The surface this nanobody covered on its target, a bacterial DUF488 domain-containing protein, ran along a helix and into the loop that follows it, with a second helix at its edge. It mixed charged side chains with nonpolar ones.

Target sequence: MLGRYSMKRGVPKSELPAGRRQDARKHTKHVLRPAAENVEAYLSGEMSWDTFAEAYRALVERRMREDRAPFDALAALARETDVWLGCSCPTKQNPDVRRCHTWLALEQMAAAYPDLDVVFPDP

Starting nanobody sequence: QLQLVESGGGLVQAGGSLRLSCTASGSTGYMGWFRQGPGKEREFVASIFVESGYTYYVDSVKGRFTISRDNAKNTLYLQMNSLKSEDTAVYYCAASRRYSFAKDMHWGKGTRVTVSS

The predicted pose of the binder on its target:
Amino acid sequence: MLGRYSMKRGVPKSELPAGRRQDARKHTKHVLRPAAENVEAYLSGEMSWDTFAEAYRALVERRMREDRAPFDALAALARETDVWLGCSCPTKQNPDVRRCHTWLALEQMAAAYPDLDVVFPDP
Amino acid sequence: QLQLVESGGGLVQAGGSLRLSCTASGSTGYMGWFRQGPGKEREFVASIFVESGYTYYVDSVKGRFTISRDNAKNTLYLQMNSLKSEDTAVYYCAASRRYSFAKDMHWGKGTRVTVSS
């Protein structure tokens, strides 16, 4: 299955989700990472959530169009084991997990791979 | 259990339009349309995520089909324009009560769409 988790400093391993944890934050090379400038613009208030979400969706669609293979590999891995996309959210600056790029990432993976078990946090 | 009732299928000429409806008996987090053509496996058509309003379409229907939802009525719609013979299929409504697709997916009985040339 594919889900997301909150990356918090000092959390014991026993409180982290089992399976494959993947850092999907802006500074990584993860295929579902957001554009760093858009994260900064959203968190500063210069960009609305709706504009950020549209930009993120377009970015992932472009990445899939240019090279589908890493997305296929992520989906294949998530069929075999539990895979958890990591982000710092929720934070004091961004307290709503529904306003996290990992939420958008889960939606886009679920849409592109309809047979994939994708699990969202409870709202 | 969550129940889904489709309607709006029928016979239509190529280039024509139909609007499918699906009413859910309870709350949903995800709703979508799938279809099964003659001798084919069931395939994804379109989906909507209820809270975000995010919509997604298979490439073959982009620009021709529009998925929408009436939250107050728990009703999903598929507006199908510029219909082609390859759109001939049984169309199934699908929904999940939670944000987990494969493990909590519920299906309607389907509504038949036939596109004649």

Every structure and every effect on binding described here came from computation, and none from experiment. Residues are numbered sequentially along each chain, without an antibody numbering scheme. Each candidate was a single edit of the parent sequence, the best design up to that point, and an edit was carried forward only if it improved predicted binding.

## Candidate 1: K103H

The binder's Lys103 lay against target Asp117 and formed a salt bridge with it. As a variant of the parent sequence, K103H was predicted to be a weaker binder. No reliable pose emerged, but histidine, shorter and mostly uncharged, was probably a poorer partner for the carboxylate.

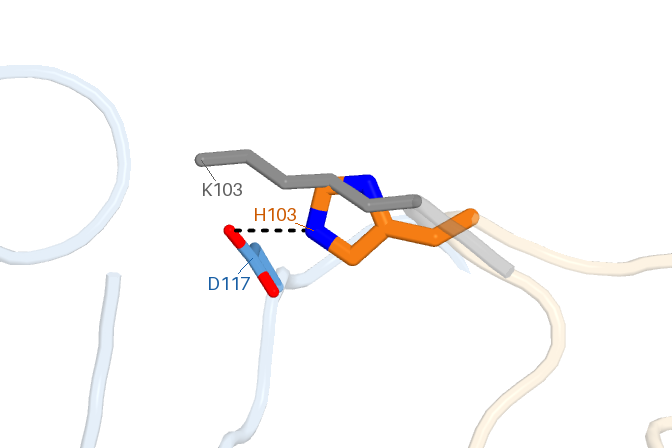
K103H beside target Asp117, with the old side chain in gray, the new one in orange and the target's residues in blue. Throughout, dashed lines are the polar contacts of just the one model drawn; the text follows the consensus of the predictions, so the two can differ.

## Candidate 2: S52N

The binder's Ser52 made a hydrogen bond to target Glu107. S52N yielded a binder expected to grip the target less firmly than the parent sequence. Its placement was uncertain. Asparagine can also donate hydrogen bonds, but its larger amide may not have fitted where the hydroxyl did.

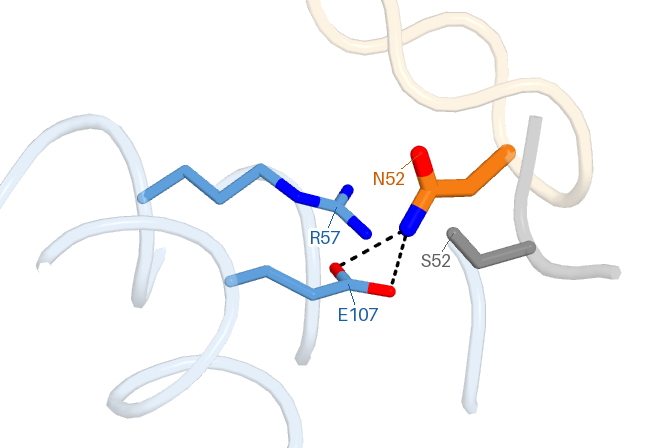
S52N with target Arg57 and Glu107.

## Candidate 3: F49I

The ring of binder Phe49 rested on target Glu107, Ala110 and Phe120. With F49I made, the binder was predicted to bind worse. The new contacts could not be assigned with confidence. Isoleucine kept the position hydrophobic, but probably lacked the breadth to cover the same patch.

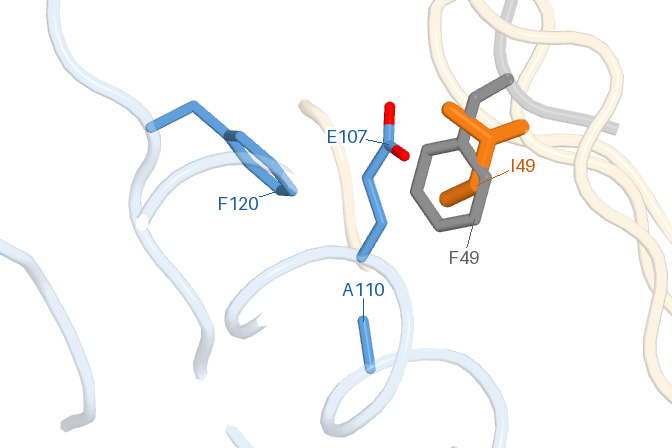
F49I with target Glu107, Ala110 and Phe120.

## Candidate 4: F49M

Methionine next replaced the same ring over target Glu107, Ala110 and Phe120. The F49M variant was computed to be a weaker binder than the parent sequence. It had no dependable pose, though the result suggested that a long, flexible chain could not substitute for a flat, rigid face.

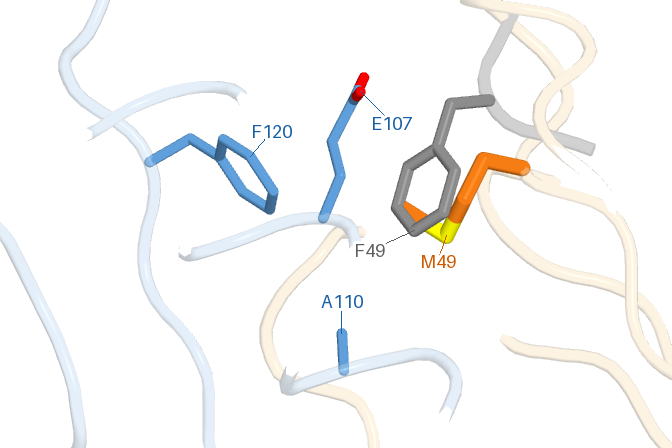
F49M beside target Glu107, Ala110 and Phe120.

## Candidate 5: S47D

The binder's Ser47 only grazed target Ala111. Relative to the parent sequence, S47D was a far weaker binder in the prediction, and its position on the target was unresolved. A charge beside a nonpolar alanine may have been costly, since a carboxylate that sheds water needs a polar partner in return.

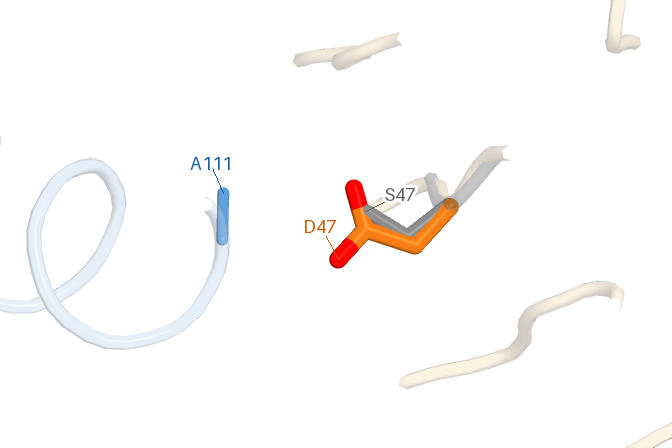
S47D laid onto the parent's pose, with target Ala111.

## Candidate 6: F101D

The binder's Phe101 sat against target Ala110. F101D gave a binder modelled to hold the target less firmly than the parent sequence. No trustworthy pose was found. The edit presumably gave up nonpolar contact, and may also have brought a negative charge too near target Asp117.

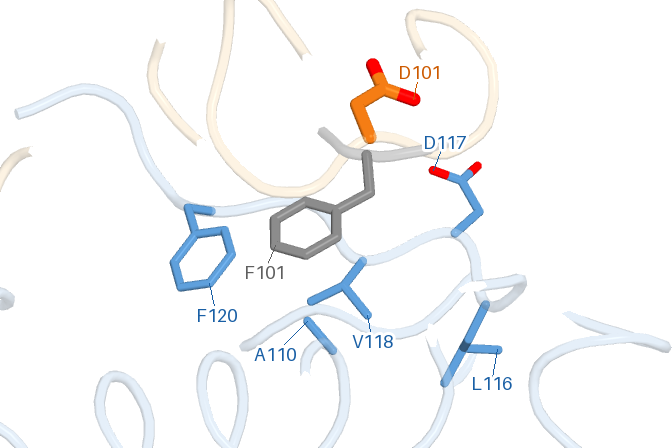
F101D with target Ala110, Leu116, Asp117, Val118 and Phe120.

## Candidate 7: S52D

Aspartate replaced binder Ser52, the hydrogen-bond partner of target Glu107. Once S52D was made, predicted binding was far worse. The variant could not be placed reliably. Aspartate is about as large as asparagine, and likely added repulsion from the glutamate to a poor fit.

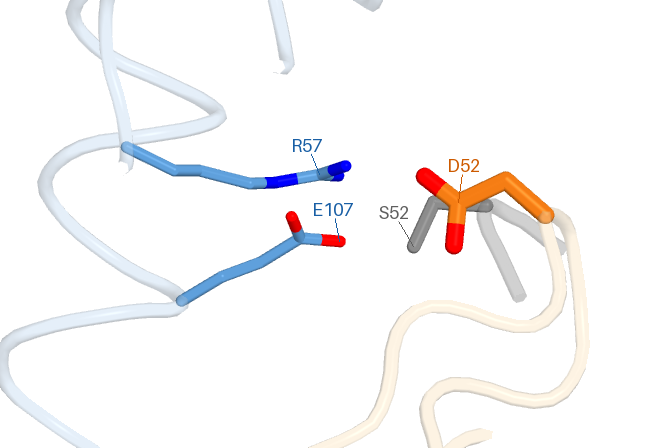
S52D laid onto the parent's pose, with target Arg57 and Glu107.

## Candidate 8: Y56M

The binder's Tyr56 covered target Ala111 and Ala112 at the end of a helix. The Y56M variant was expected to bind more weakly than the parent sequence, and its contacts remained uncertain. Alanines leave a helix surface low and smooth, which probably suited a ring better than a narrow chain.

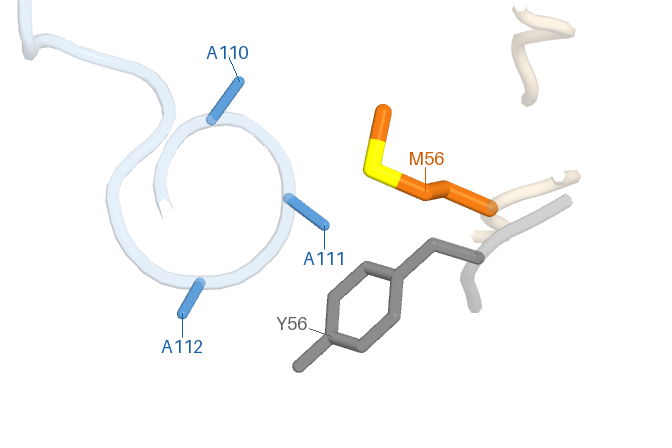
Y56M with target Ala110, Ala111 and Ala112.

## Candidate 9: Y56L

Leucine then stood in for the same tyrosine over target Ala111 and Ala112. As a variant of the parent sequence, Y56L was computed to be a weaker binder. It too lacked a settled pose. Taken with methionine, it suggested that hydrophobicity could not make up for tyrosine's ring or hydroxyl.

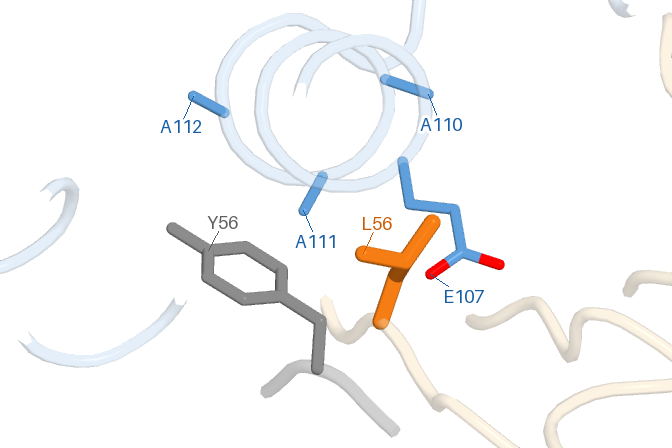
Y56L with target Glu107, Ala110, Ala111 and Ala112.

## Candidate 10: F49V

Valine replaced binder Phe49, which touched target Glu107, Ala110 and Phe120. F49V yielded a binder with a looser predicted grip than the parent sequence. No convincing pose resulted. Three aliphatic replacements had now fallen short, pointing to the aromatic ring as the likely requirement.

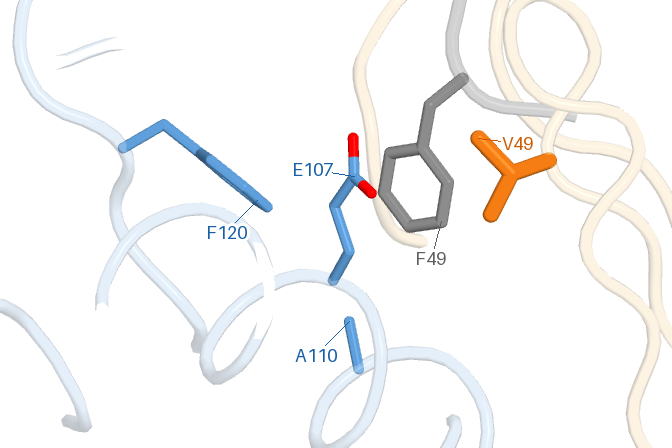
F49V near target Glu107, Ala110 and Phe120.

## Candidate 11: Y99R

Tyr99, in the binder's third hypervariable loop (CDR3), leaned on target Trp103, Phe120 and Pro123. With Y99R made, the binder was predicted to bind far better, and it became the parent sequence.

Arg99 stayed against target Trp103 and Phe120. Nearby, binder Arg98 gained a salt bridge to target Asp117, and binder Ser100 a hydrogen bond to the backbone of target Leu116. The binder's Phe34, Phe49 and Phe101 lost their packing against target Pro114, Phe120 and Ala110, respectively. Arginine's flat, positive end can interact favorably with aromatic rings, and that attraction, together with the new polar bonds along the loop, probably outweighed the losses.

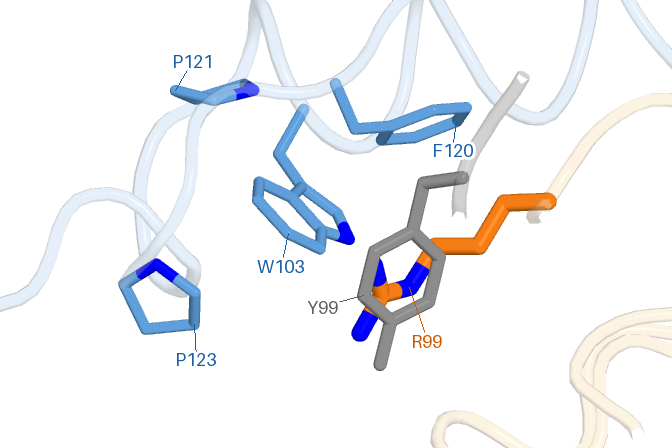
Y99R with target Trp103, Phe120, Pro121 and Pro123.

## Candidate 12: A102F

The binder's Ala102 was tucked against target Asp117. The A102F variant was modelled as a far weaker binder than the new parent sequence. Its pose was doubtful, but a bulky ring in place of a methyl group plausibly pushed the binder and target loops apart.

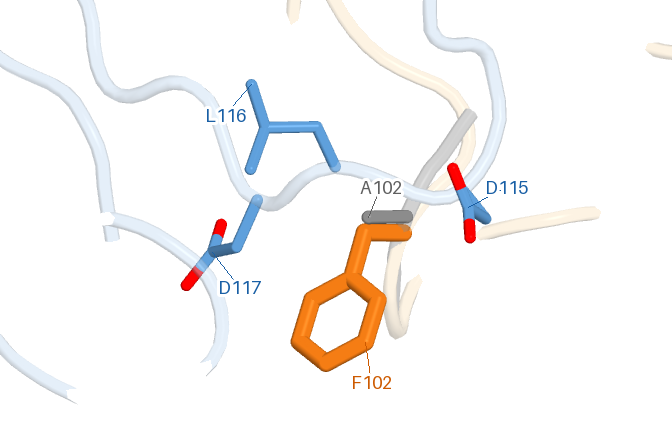
A102F with target Asp115, Leu116 and Asp117.

## Candidate 13: R99V

The binder's Arg99 lay on target Trp103 and Phe120. Set against the parent sequence, R99V was predicted to be a much weaker binder. Valine merely brushed target Val118, Val119 and Phe120, and the salt bridge from binder Arg98 to target Asp117 disappeared. Unlike tyrosine or arginine, valine seemed too short to pack against the aromatic pair.

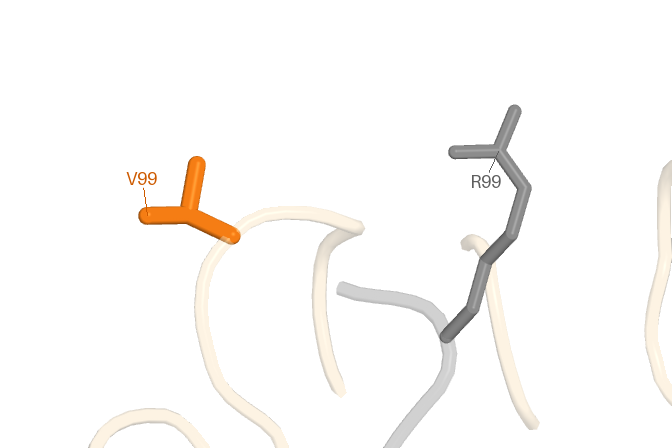
R99V, with the parent binder laid onto the variant's pose.

## Candidate 14: S52D

Binder Ser52 still hydrogen-bonded to target Glu107 when aspartate was tried again, now alongside Arg99. S52D yielded a binder expected to grip far less firmly than the parent sequence. Again there was no reliable pose. The change in CDR3 apparently did nothing to relieve the likely mismatch of size and charge.

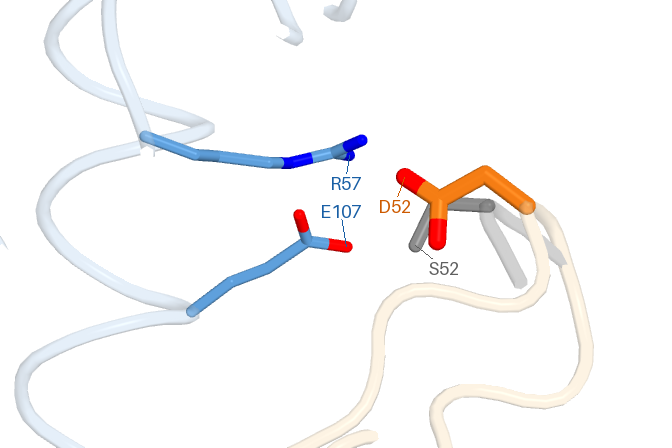
S52D laid onto the pose of the Arg99 parent, with target Arg57 and Glu107.

## Candidate 15: S100K

The binder's Ser100 made a hydrogen bond to the backbone of target Leu116. When S100K was made, computed binding became far worse.

Lys100 hydrogen-bonded to the backbone of target Ala110, Tyr113, Pro114 and Leu116, pressed against Ala110 and Pro114, and paired its own backbone with that of target Val118. Binder Phe34 gained contact with target Pro114, and binder Phe49 with target Ala110 and Phe120. However, binder Arg98 lost its salt bridge to target Asp117, and binder Arg99 left target Trp103 and Phe120. Accommodating lysine probably displaced these arginines, whose interactions seem to have been worth more than everything gained.

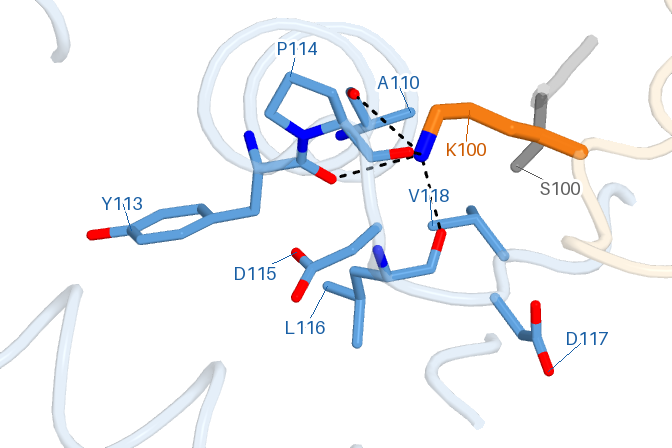
S100K with target Ala110 and the stretch from Tyr113 to Val118.

## Candidate 16: Y30I

The binder's Tyr30 made only glancing contact with target Ala110 and Ala111. The Y30I variant was predicted to be a stronger binder than the parent sequence, and it took over that role.

Ile30 itself had no lasting contact with the target. Binder Phe34 regained target Pro114, binder Phe49 reached target Ala111, and binder Arg98 added a hydrogen bond to the backbone of target Val118, while binder Lys103 lost its salt bridge to target Asp117. The benefit was probably indirect, with the smaller side chain letting its neighbors settle closer.

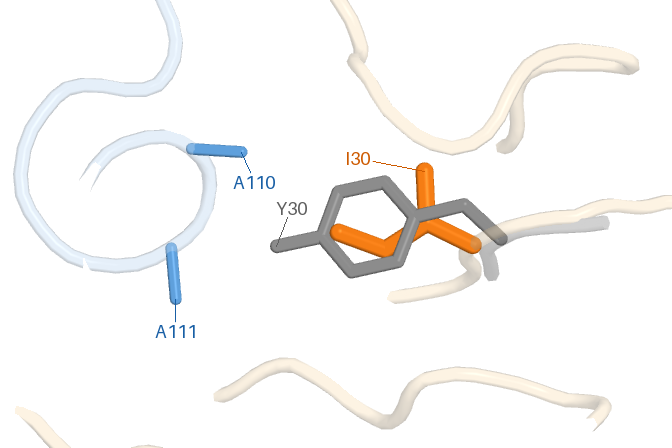
Y30I with target Ala110 and Ala111.

## Candidate 17: S52R

Arginine replaced binder Ser52, still bonded to target Glu107. As a variant of the parent sequence, S52R was computed to be a far weaker binder. Arg52 lost that hydrogen bond and lay against the target's own Arg98, a like charge. Although opposite in charge to the glutamate, it was probably too long for the site.

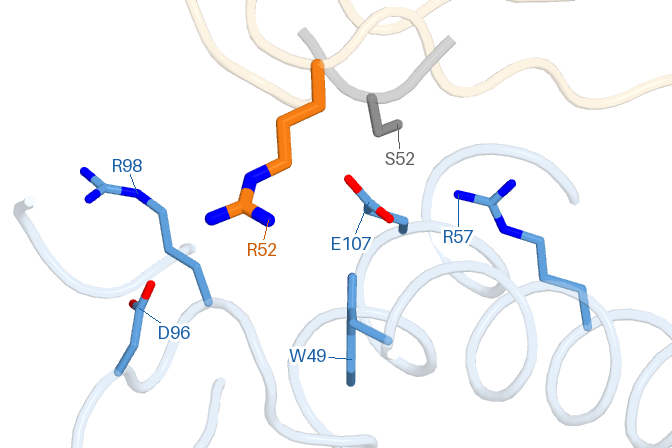
S52R with target Trp49, Arg57, Asp96, Arg98 and Glu107.

## Candidate 18: F101L

By now binder Phe101 rested on target Pro114. With F101L made, the binder was expected to bind worse. Leucine hardly reached the proline, and binder Arg98 lost its hydrogen bond to target Val118, although binder Lys103 recovered its salt bridge to target Asp117. Aromatic rings stack well on proline, and both edits at this position suggested that the ring mattered.

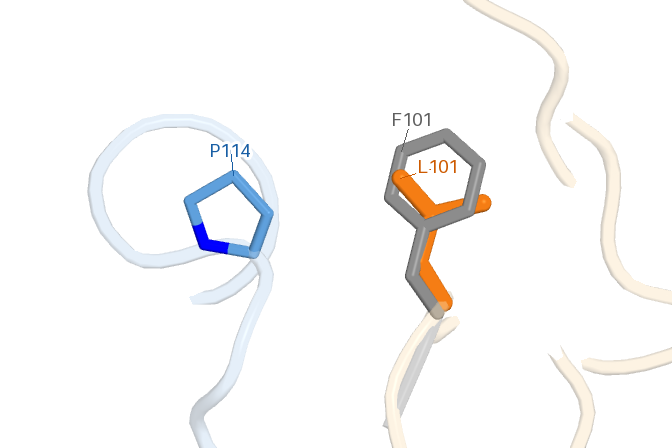
F101L with target Pro114.

## What this target wants from a binder

The best design carried Y99R and Y30I, and was predicted to bind far better than the starting nanobody, with a confidently modelled interface.

Final sequence: QLQLVESGGGLVQAGGSLRLSCTASGSTGIMGWFRQGPGKEREFVASIFVESGYTYYVDSVKGRFTISRDNAKNTLYLQMNSLKSEDTAVYYCAASRRRSFAKDMHWGKGTRVTVSS

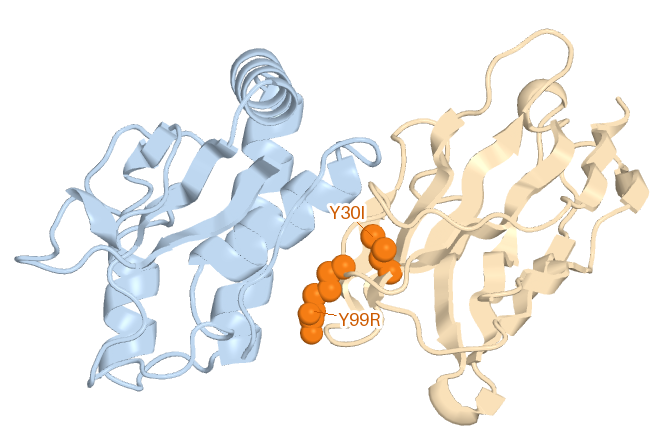
The whole final complex, with the target in pale blue, the binder in pale orange and the side chains that differ from the start as orange spheres.

Along the target's loop, the predictions favored a closely fitted CDR3. Binder Arg99 reached target Trp103 and Phe120, while binder Arg98 engaged target Asp117 and the Val118 backbone. The binder's small Ser100 and Ala102 hydrogen-bonded to the target backbone, and its Phe101 joined Phe34 and Phe44 around target Pro114. Lysine was preferred to histidine at binder position 103, though its salt bridge appeared dispensable.

Over the helices, the predictions favored aromatic rings at binder positions 49 and 56 against the target's alanines, and a small serine at 52 facing target Glu107. Binder Tyr54, never edited, contacted target Arg57, Glu61, Glu107 and Gln108. At the margin, isoleucine was preferred to tyrosine at binder position 30.

The predictions disfavored enlarging binder positions 52, 100 or 102, removing the rings at 49, 56 or 101, shortening 99 to valine, and placing aspartate at 47, 52 or 101.